# Mutating a minibinder against an Echinococcus calcium-binding protein

The target was a calcium-binding protein from Echinococcus, and the sequence used here may represent one domain of it.

Target sequence: MHIYHRIERALSTLLSTTNMPSAVEAFLQSVDKDGSGTIDTKELLAALGESGLDEKLVQEFINEHDKDHDGQLNLKELKDFLASCGCL

Starting binder: QSKKKRIRKALIGYKIMKKVAKINIQQILNTIDLVEELLKDEETEMSKEELEAIKNSLEKTIEDIKKKIKEMEKEVKKMLKNQ

Predicted complex (target, then binder):
């Protein structure tokens, strides 16, 4: 077994994911229940719901950042939001 | 009006980044587990010093992620107090 090869691949992947766009993609994939590549209001609220956010706040957030007006956030829109609020 | 909008953005942004950071930290912890297994294996081709340097770099990355999240939490709390 070539455990060194597994470590090298994991390290290469990790270095890629410490880049914020890769971590954002992993988040999108973790909450994207229908495999669409986007997050709707319900999915985002469920991912954040422990925090006491309500659906109206999340809906308004999606509407503000949804330039395609399809009621969903894609990876680009999520990255643009995080950049605009200084989280990157 | 625009101050309330900015606070809402910051709160949602912080919560999203906290979830993203949790995912990233778990991936790093899984990699540290593999490095620790290599440190126990006397047949490994990588030197003990190389493996320890990789582990230390990964642990520092985790601490840097945690620090950034704490800084964002501090800013959100400050914004909530000043409204």
């Amino acid at each position: 077994m070539h455990i060194y090869h597994r470590i090298e691949r994991a390290l290469s992947t990790l270095l890629s994911t410490t880049n914020m766009p890769s971590a954002v993609e992993a988040f999108l994939q973790s909450v994207d229940k229908d495999g669409s590549g986007t997050i709707d209001t319900k999915e985002l609220l469920a991912a954040l719901g422990e925090s006491g956010l309500d659906e109206k706040l999340v809906q308004e957030f999606i509407n503000e950042h949804d330039k395609d007006h399809d009621g969903q956030l894609n990876l680009k829109e999520l990255k643009d939001f995080l950049a605009s609020c200084g989280c990157l | 009006q625009s101050k309330k909008k900015r606070i809402r953005k910051a709160l949602i942004g912080y919560k999203i980044m906290k979830k993203v950071a949790k995912i990233n930290i778990q991936q790093i912890l899984n990699t540290i587990d593999l490095v620790e297994e290599l440190l126990k294996d006397e047949e490994t081709e990588m030197s003990k010093e190389e493996l320890e340097a990789i582990k230390n770099s990964l642990e520092k990355t985790i601490e840097d992620i945690k620090k950034k999240i704490k800084e964002m939490e501090k800013e959100v709390k400050k914004m909530l107090k000043n409204q």

The starting design was an 83-residue minibinder with two helices joined by a loop, and its first helix made most of the contact. Near the start of that helix, binder Lys5 and Arg8 formed salt bridges with target Glu64. Further along, binder Ile12, Ile16, Met17, Val20 and Ile23 lay against a largely hydrophobic target surface that included Met20, Phe27, Leu48, Phe61 and Leu82. The far end of the helix and the loop reached target Leu14, Ile7 and Tyr4, while the second helix touched target Cys87.

All structures and binding effects described here were computed, and none was measured. Each variant was built on the best design so far, called the reference, and compared with it. Mutated positions always belong to the binder.

Variant 1. Ala53 to Lys changed a second-helix residue that had no steady contact with the target. The predicted effect on binding was favorable, and this variant became the reference. Lys53 made no steady contact either. Elsewhere, binder Thr31, Leu34 and Val35 gained packing against target Leu15, Ala10 and Leu11, respectively, while binder Glu43 lost its backbone hydrogen bond to target Tyr4. Any benefit was presumably indirect, perhaps a small change in how the helices sat.

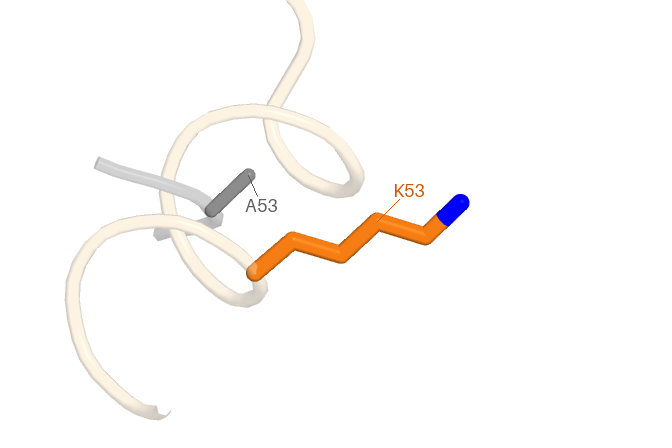
Ala53 to Lys, with no target residue close enough to draw; in the close-ups the old side chain is gray, the new one orange and target residues blue. In every panel, a dashed line is a polar contact in that particular model; a bond that most other predictions lack is treated as absent in the text.

Variant 2. Val20 to Ala shortened a first-helix side chain that had packed against target Ala23, Val24 and Phe27. With this mutation, the binder was predicted to grip the target far less well, and Val20 was kept. The variant could not be placed on the target with confidence, so its contacts could not be read. A likely explanation is that removing valine's two methyl groups left a gap in the middle of the hydrophobic interface.

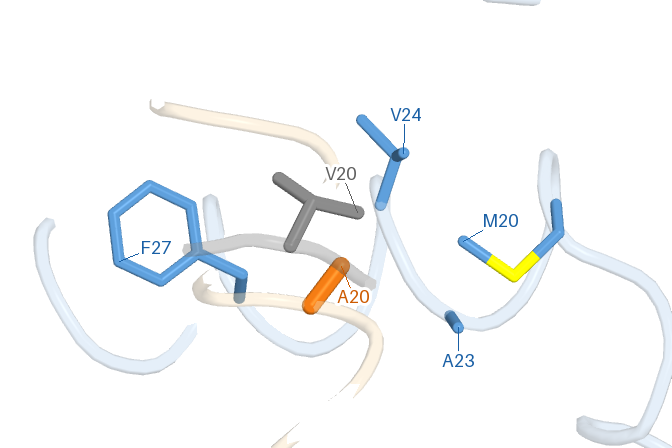
Val20 to Ala, with target Met20, Ala23, Val24 and Phe27.

Variant 3. Arg8 to Ile replaced a residue early in the first helix that had lain against target Leu57 and formed salt bridges with target Glu60 and Glu64. The prediction was that this was probably a better binder, and it became the reference. Ile8 kept the Leu57 contact without the salt bridges. Binder Ile12 and Met17 picked up target Phe81 and Leu88, respectively, while binder Ile16 lost target Phe61. Salt bridges near solvent often contribute little, and a shorter, uncharged side chain may have settled beside Leu57 more easily.

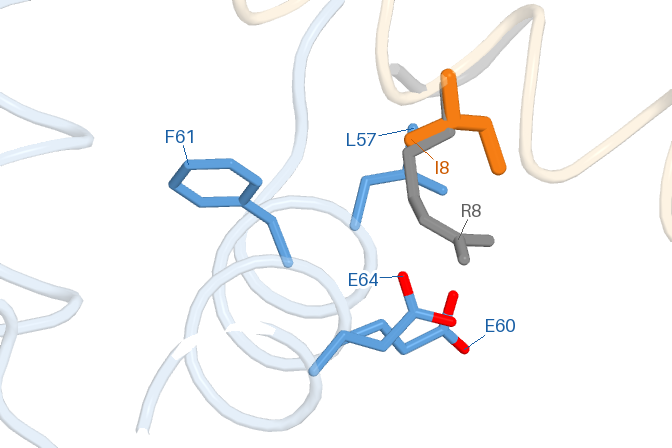
Arg8 to Ile, with target Leu57, Glu60, Phe61 and Glu64.

Variant 4. Gly13 to Ala was combined with Glu45 to Thr. Gly13, in the first helix, had only grazed target Phe81, Leu82 and Cys87. Glu45, in the loop, had made a backbone hydrogen bond to target Glu8 while holding its own negative charge close to that residue. Predicted affinity improved, and both mutations entered the reference. Ala13 packed against target Phe81 and Cys85, and Thr45 kept the backbone bond while adding another hydrogen bond to Glu8. Binder Lys15 also gained a hydrogen bond to the backbone of target Leu48. Filling a small space and removing a charge repulsion were both plausible benefits, but this variant could not separate them.

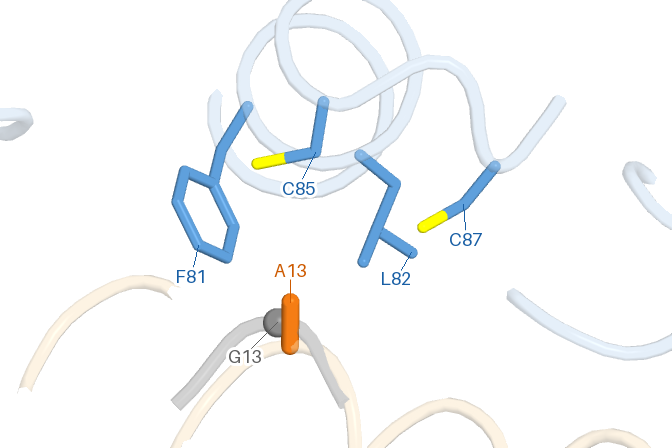
Gly13 to Ala, with target Phe81, Leu82, Cys85 and Cys87.

Variant 5. Thr31 to Ala trimmed a first-helix residue that had touched target Leu14 and Leu15 and hydrogen-bonded to target Thr18. The calculation showed essentially no change in affinity, so the reference stayed as it was. Ala31 retained only the Leu14 contact, while binder Leu34 gained target Leu11 and binder Asn24 lost target Met20. The threonine's hydrogen bond apparently added little, as can happen when water is an equally good partner.

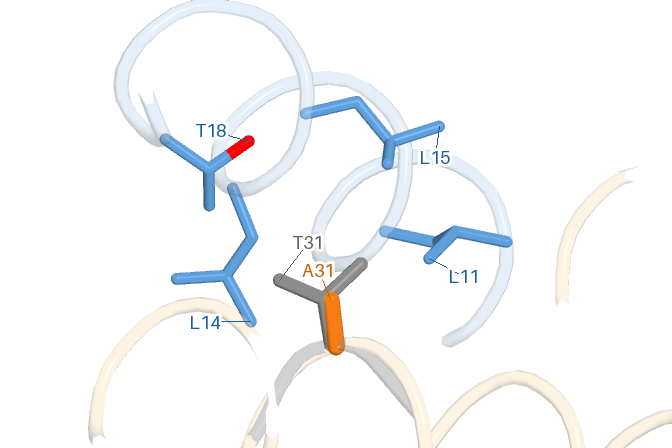
Thr31 to Ala, with target Leu11, Leu14, Leu15 and Thr18.

Variant 6. Ile65 to Tyr put an aromatic ring at a second-helix position that had packed against target Met20. The modelled effect was unfavorable for binding, and Ile65 remained. Tyr65 still touched Met20, but binder Asn24 no longer did. The larger ring may have crowded this spot without finding a new partner of its own.

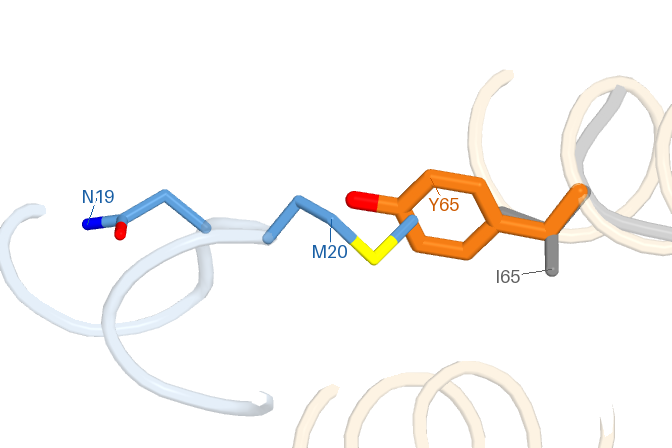
Ile65 to Tyr, with target Asn19 and Met20.

Variant 7. Ile8 to Arg restored the starting residue where isoleucine had rested on target Leu57. This binder was expected to hold the target less well, and Ile8 stayed. Arg8 kept the Leu57 contact and regained its salt bridges to target Glu60 and Glu64. Meanwhile, binder Leu11, Ile12 and Lys15 lost contacts with target Gly52, Leu53 and the Leu48 backbone, respectively. The result agreed with variant 3 and suggested that the salt bridges did not repay the cost of accommodating a long, charged side chain.

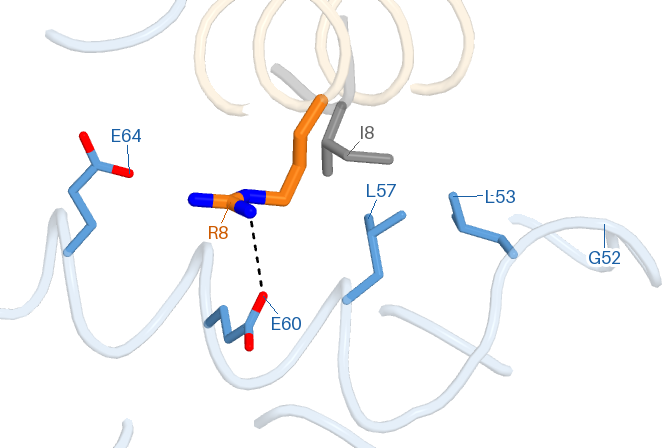
Ile8 to Arg, with target Gly52, Leu53, Leu57, Glu60 and Glu64.

Variant 8. Ile8 to Asn was paired with Thr44 to Arg. Ile8 had contacted target Leu57, and Thr44, in the loop, had hydrogen-bonded to target Glu8. The pair was predicted to be roughly neutral, and neither mutation was adopted. Asn8 still lay against Leu57. Arg44 only brushed target His5 and Glu8, though binder Met46 gained a backbone hydrogen bond to Glu8. The contacts lost by binder Leu11, Ile12 and Lys15 in variant 7 were lost here too, so those losses alone did not explain that decline. Position 8 may tolerate a compact polar residue, although the two mutations could have offset each other.

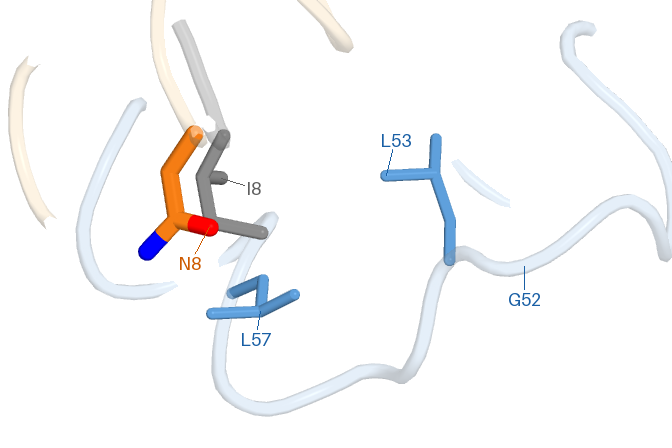
Ile8 to Asn, with target Gly52, Leu53 and Leu57.

Variant 9. Ile12 to Leu moved the branch point of a first-helix side chain that had packed against target Leu53 and Phe61. Computed affinity declined, and Ile12 was retained. Leu12 kept Phe61 but exchanged Leu53 for target Phe81. Binder Lys15 lost its hydrogen bonds to the backbone of target Leu48 and Ser51 and formed a salt bridge with target Glu50. Since leucine and isoleucine are equal in size and similarly hydrophobic, shape was the likely cause, with leucine leaning toward a different part of the site.

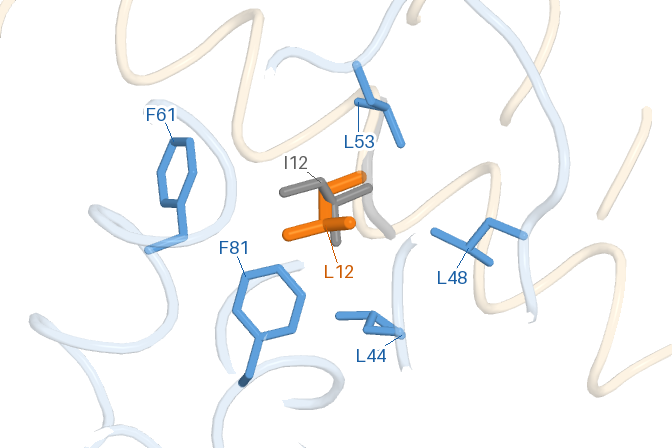
Ile12 to Leu, with target Leu44, Leu48, Leu53, Phe61 and Phe81.

Variant 10. Glu43 to Leu came together with Ile54 to Glu. Glu43, in the loop, had made only glancing contact with target Met1 and Tyr4, while Ile54, in the second helix, had packed against target Leu15. A large loss in affinity was predicted, and both mutations were dropped. Leu43 scarcely reached target Ile7, and Glu54 scarcely reached target Thr18. The pose shifted, with binder Asn24 losing target Met20 and Ala23, binder Thr31 losing target Leu15, and binder Glu73 meeting target Ser51. A charge at the formerly hydrophobic position 54 may have disturbed the packing, but neither mutation was tested alone.

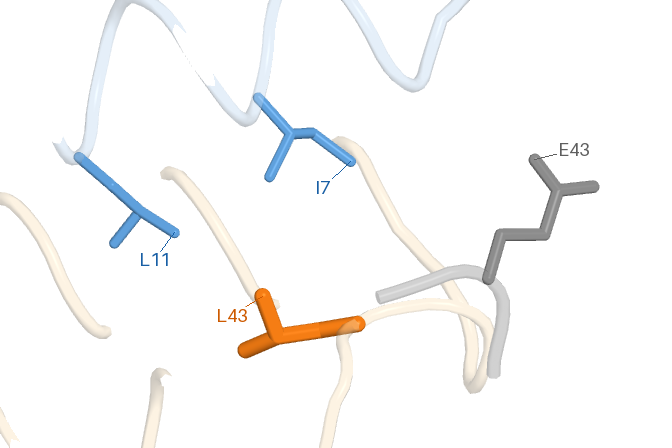
Glu43 to Leu, with the earlier binder laid onto the new pose and target Ile7 and Leu11 drawn.

Variant 11. Ile16 to Glu introduced a negative charge where the first helix had packed against target Phe27, Leu48 and Leu82. The predicted effect on binding was strongly unfavorable, and Ile16 stayed. No reliable bound arrangement emerged for this variant. A carboxylate among those nonpolar side chains would probably have had to shed its water with no compensating partner, while also giving up the isoleucine's packing.

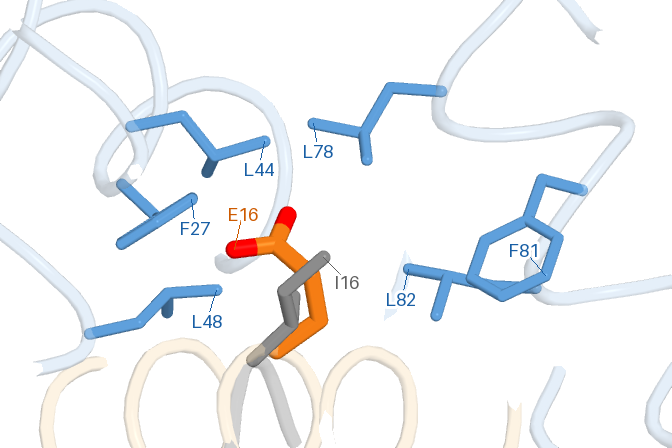
Ile16 to Glu, with the variant laid onto the earlier design's pose and target Phe27, Leu44, Leu48, Leu78, Phe81 and Leu82 drawn.

Variant 12. Met17 to Phe and Glu43 to Trp added two aromatic side chains. Met17, in the first helix, had touched target Met20, Leu82 and Cys87, and Glu43 had lain at the fringe near target Met1 and Tyr4. The modelled grip on the target was about the same, and the reference was unchanged. Phe17 kept Met20 and Cys87 but lost Leu82, while Trp43 packed against Tyr4. Binder Lys68 lost its hydrogen bond to the backbone of target Gly86. Either both positions tolerated the extra bulk, or a gain at one cancelled a loss at the other.

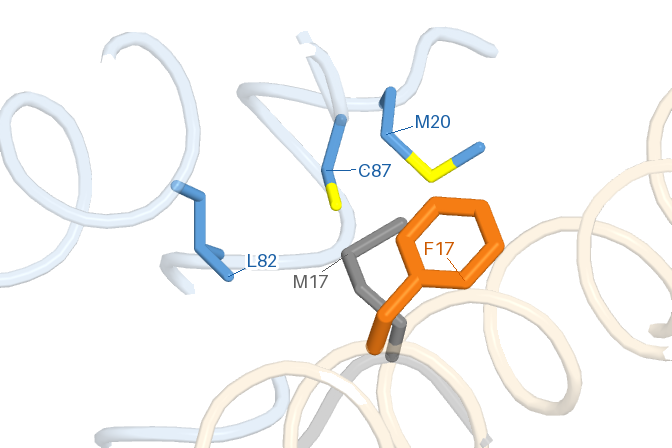
Met17 to Phe, with target Met20, Leu82 and Cys87.

Variant 13. Asn24 to Leu was combined with Thr31 to Ala, both in the first helix. Asn24 had touched target Met20 and Ala23, and Thr31 had contacted target Leu14, Leu15 and Thr18. By prediction this was probably a better binder, and it became the reference with both mutations. Leu24 kept the asparagine's partners and extended to target Thr18 and Asn19. Ala31 touched only Leu14, and binder Ile54 lost target Leu15. Because Thr31 to Ala alone had been neutral on the same reference in variant 5, Leu24 was the likely source of the gain, perhaps through fuller coverage of the target loop.

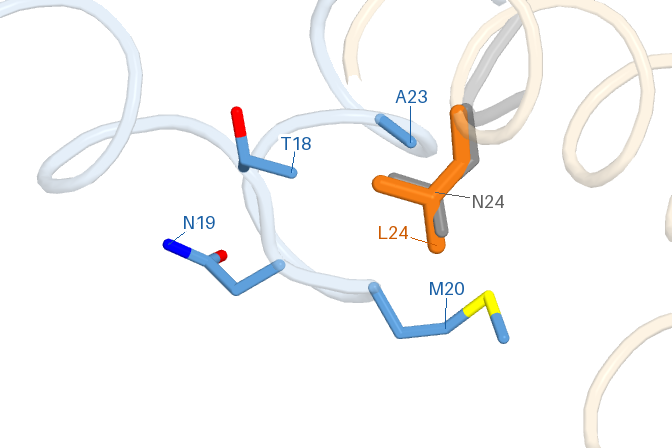
Asn24 to Leu, with target Thr18, Asn19, Met20 and Ala23.

Variant 14. Glu63 to Lys reversed the charge of a second-helix residue with no lasting target contact. Predicted affinity held steady, and the mutation was not carried forward. Lys63 also stayed clear of the target, and the other contacts were unchanged. The charge was presumably too far from the interface to matter.

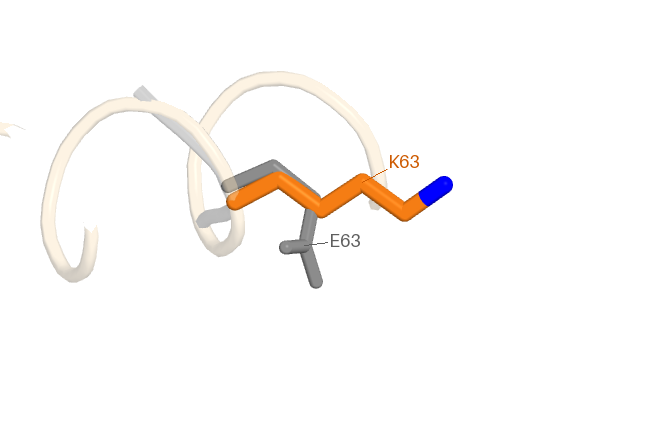
Glu63 to Lys, with no target residue near enough to be drawn.

Variant 15. Leu24 to Gln placed a polar side chain where leucine had covered target Thr18, Asn19, Met20 and Ala23. No real change in affinity was computed, and Leu24 remained in the reference. Gln24 covered the same residues and added a hydrogen bond to the Thr18 backbone, while binder Lys68 gained contacts with target Cys87. Leucine and glutamine both reached the loop residues that asparagine had missed, which suggested that reach mattered more here than hydrophobicity.

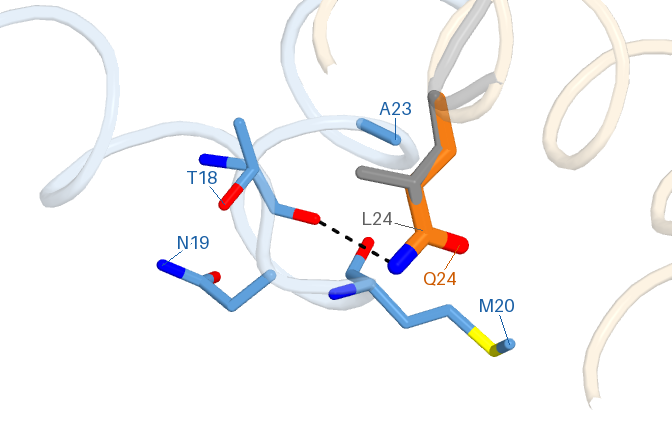
Leu24 to Gln, with target Thr18, Asn19, Met20 and Ala23.

Variant 16. Ala13 to Gly removed the methyl group that had packed against target Phe81 and Cys85. The computed effect was unfavorable for binding, so Ala13 was kept. Gly13 made only faint contact with target Phe81, Leu82, Cys85 and Cys87, and binder Leu11 and Lys15 lost their contacts with target Gly52 and the Leu48 backbone, respectively. This reversal isolated one half of variant 4 and supported a contribution from alanine, which probably both filled a small space and steadied the helix. The share due to Thr45 remained unknown.

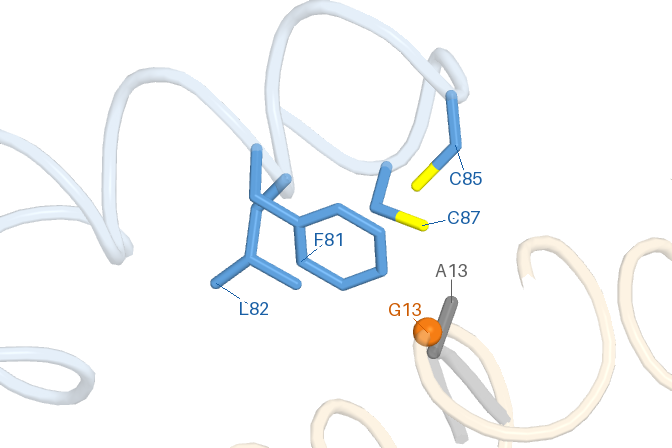
Ala13 to Gly, with target Phe81, Leu82, Cys85 and Cys87.

Variant 17. Ile23 to Leu altered a first-helix side chain that had rested on target Ala26 and Phe27. The binder was predicted to grip the target much less well, and Ile23 stayed. Leu23 touched the same residues, and the only contact lost was the hydrogen bond from binder Lys15 to the backbone of target Leu48. The contacts did not explain a drop this large, though isoleucine's branching may have fitted better against Phe27.

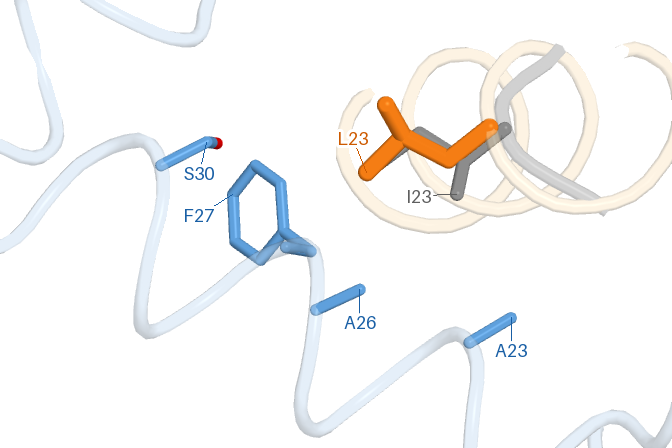
Ile23 to Leu, with target Ala23, Ala26, Phe27 and Ser30.

Variant 18. Lys19 to Gln removed the charge from a first-helix residue that had lain against target Phe27 and hydrogen-bonded to the backbone of target Ala47. The prediction pointed to a neutral change, and Lys19 was retained. Gln19 made both of the same contacts. A fairly long side chain ending in a hydrogen-bond donor seemed sufficient, with or without a positive charge.

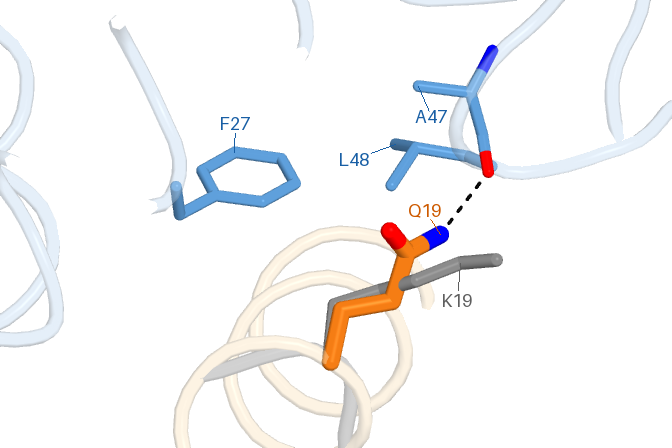
Lys19 to Gln, with target Phe27, Ala47 and Leu48.

Variant 19. Leu38 to Met was paired with Glu43 to Gln. Leu38, near the end of the first helix, had packed against target Ile7 and Glu8, and Glu43 by then rested on target Tyr4. Predicted affinity declined, and neither mutation was kept. Met38 held the leucine's contacts and added target Leu11, Gln43 stayed on Tyr4, and binder Met46 lost its packing against target Glu8. The more flexible methionine may have unsettled the neighboring loop, but the decline could not be assigned to either mutation.

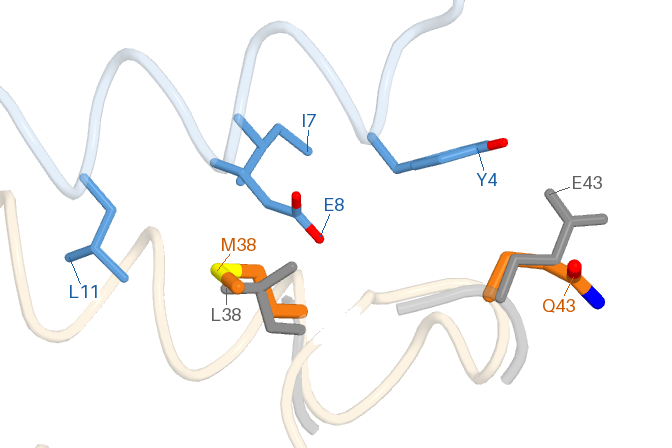
Leu38 to Met and Glu43 to Gln, with target Tyr4, Ile7, Glu8 and Leu11.

The best design overall was variant 13, which carried Arg8 to Ile, Gly13 to Ala, Asn24 to Leu, Thr31 to Ala, Glu45 to Thr and Ala53 to Lys. It was predicted to bind far better than the starting design, and its interface was modelled with confidence.

Final binder: QSKKKRIIKALIAYKIMKKVAKILIQQILNAIDLVEELLKDEETTMSKEELEKIKNSLEKTIEDIKKKIKEMEKEVKKMLKNQ

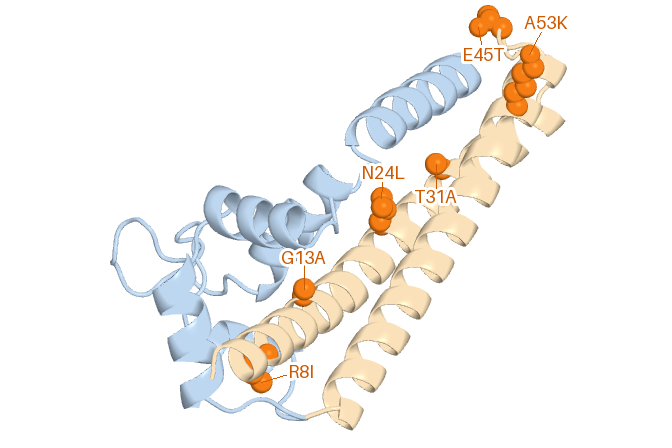
The whole final complex, with the target pale blue, the binder pale orange and the side chains that differ from the start as orange spheres.

The predictions favored a binder whose first helix fitted closely along the target's hydrophobic surface. Binder Ile16 and Val20 lay at its center, together meeting target Ala23, Val24, Phe27, Leu48 and Leu82. They were flanked by binder Ile12 on target Leu53 and Phe61 and binder Ile23 on target Ala26 and Phe27. At these positions the predictions preferred beta-branched hydrophobic side chains, which fork next to the backbone.

Around that core, the predictions favored alanine at binder position 13, against target Phe81 and Cys85, and a compact, uncharged residue such as isoleucine at position 8, beside target Leu57. Position 24 did best with leucine or glutamine, which reached target Thr18 and Asn19. Position 19 accepted lysine or glutamine as a donor to the target Ala47 backbone, and positions 31 and 63 tolerated the changes tried. Lys53 seemed to help indirectly. Thr45 beside target Glu8 was chemically reasonable, though never tested alone.

The predictions argued most strongly against a negative charge at binder position 16, alanine at 20, leucine at 23 and the combination of Leu43 with Glu54. They also disfavored arginine at 8 despite its salt bridges, leucine at 12, glycine at 13, tyrosine at 65 and the combination of Met38 with Gln43. In these models, the target rewarded a close fit to its hydrophobic surface more than it rewarded extra salt bridges.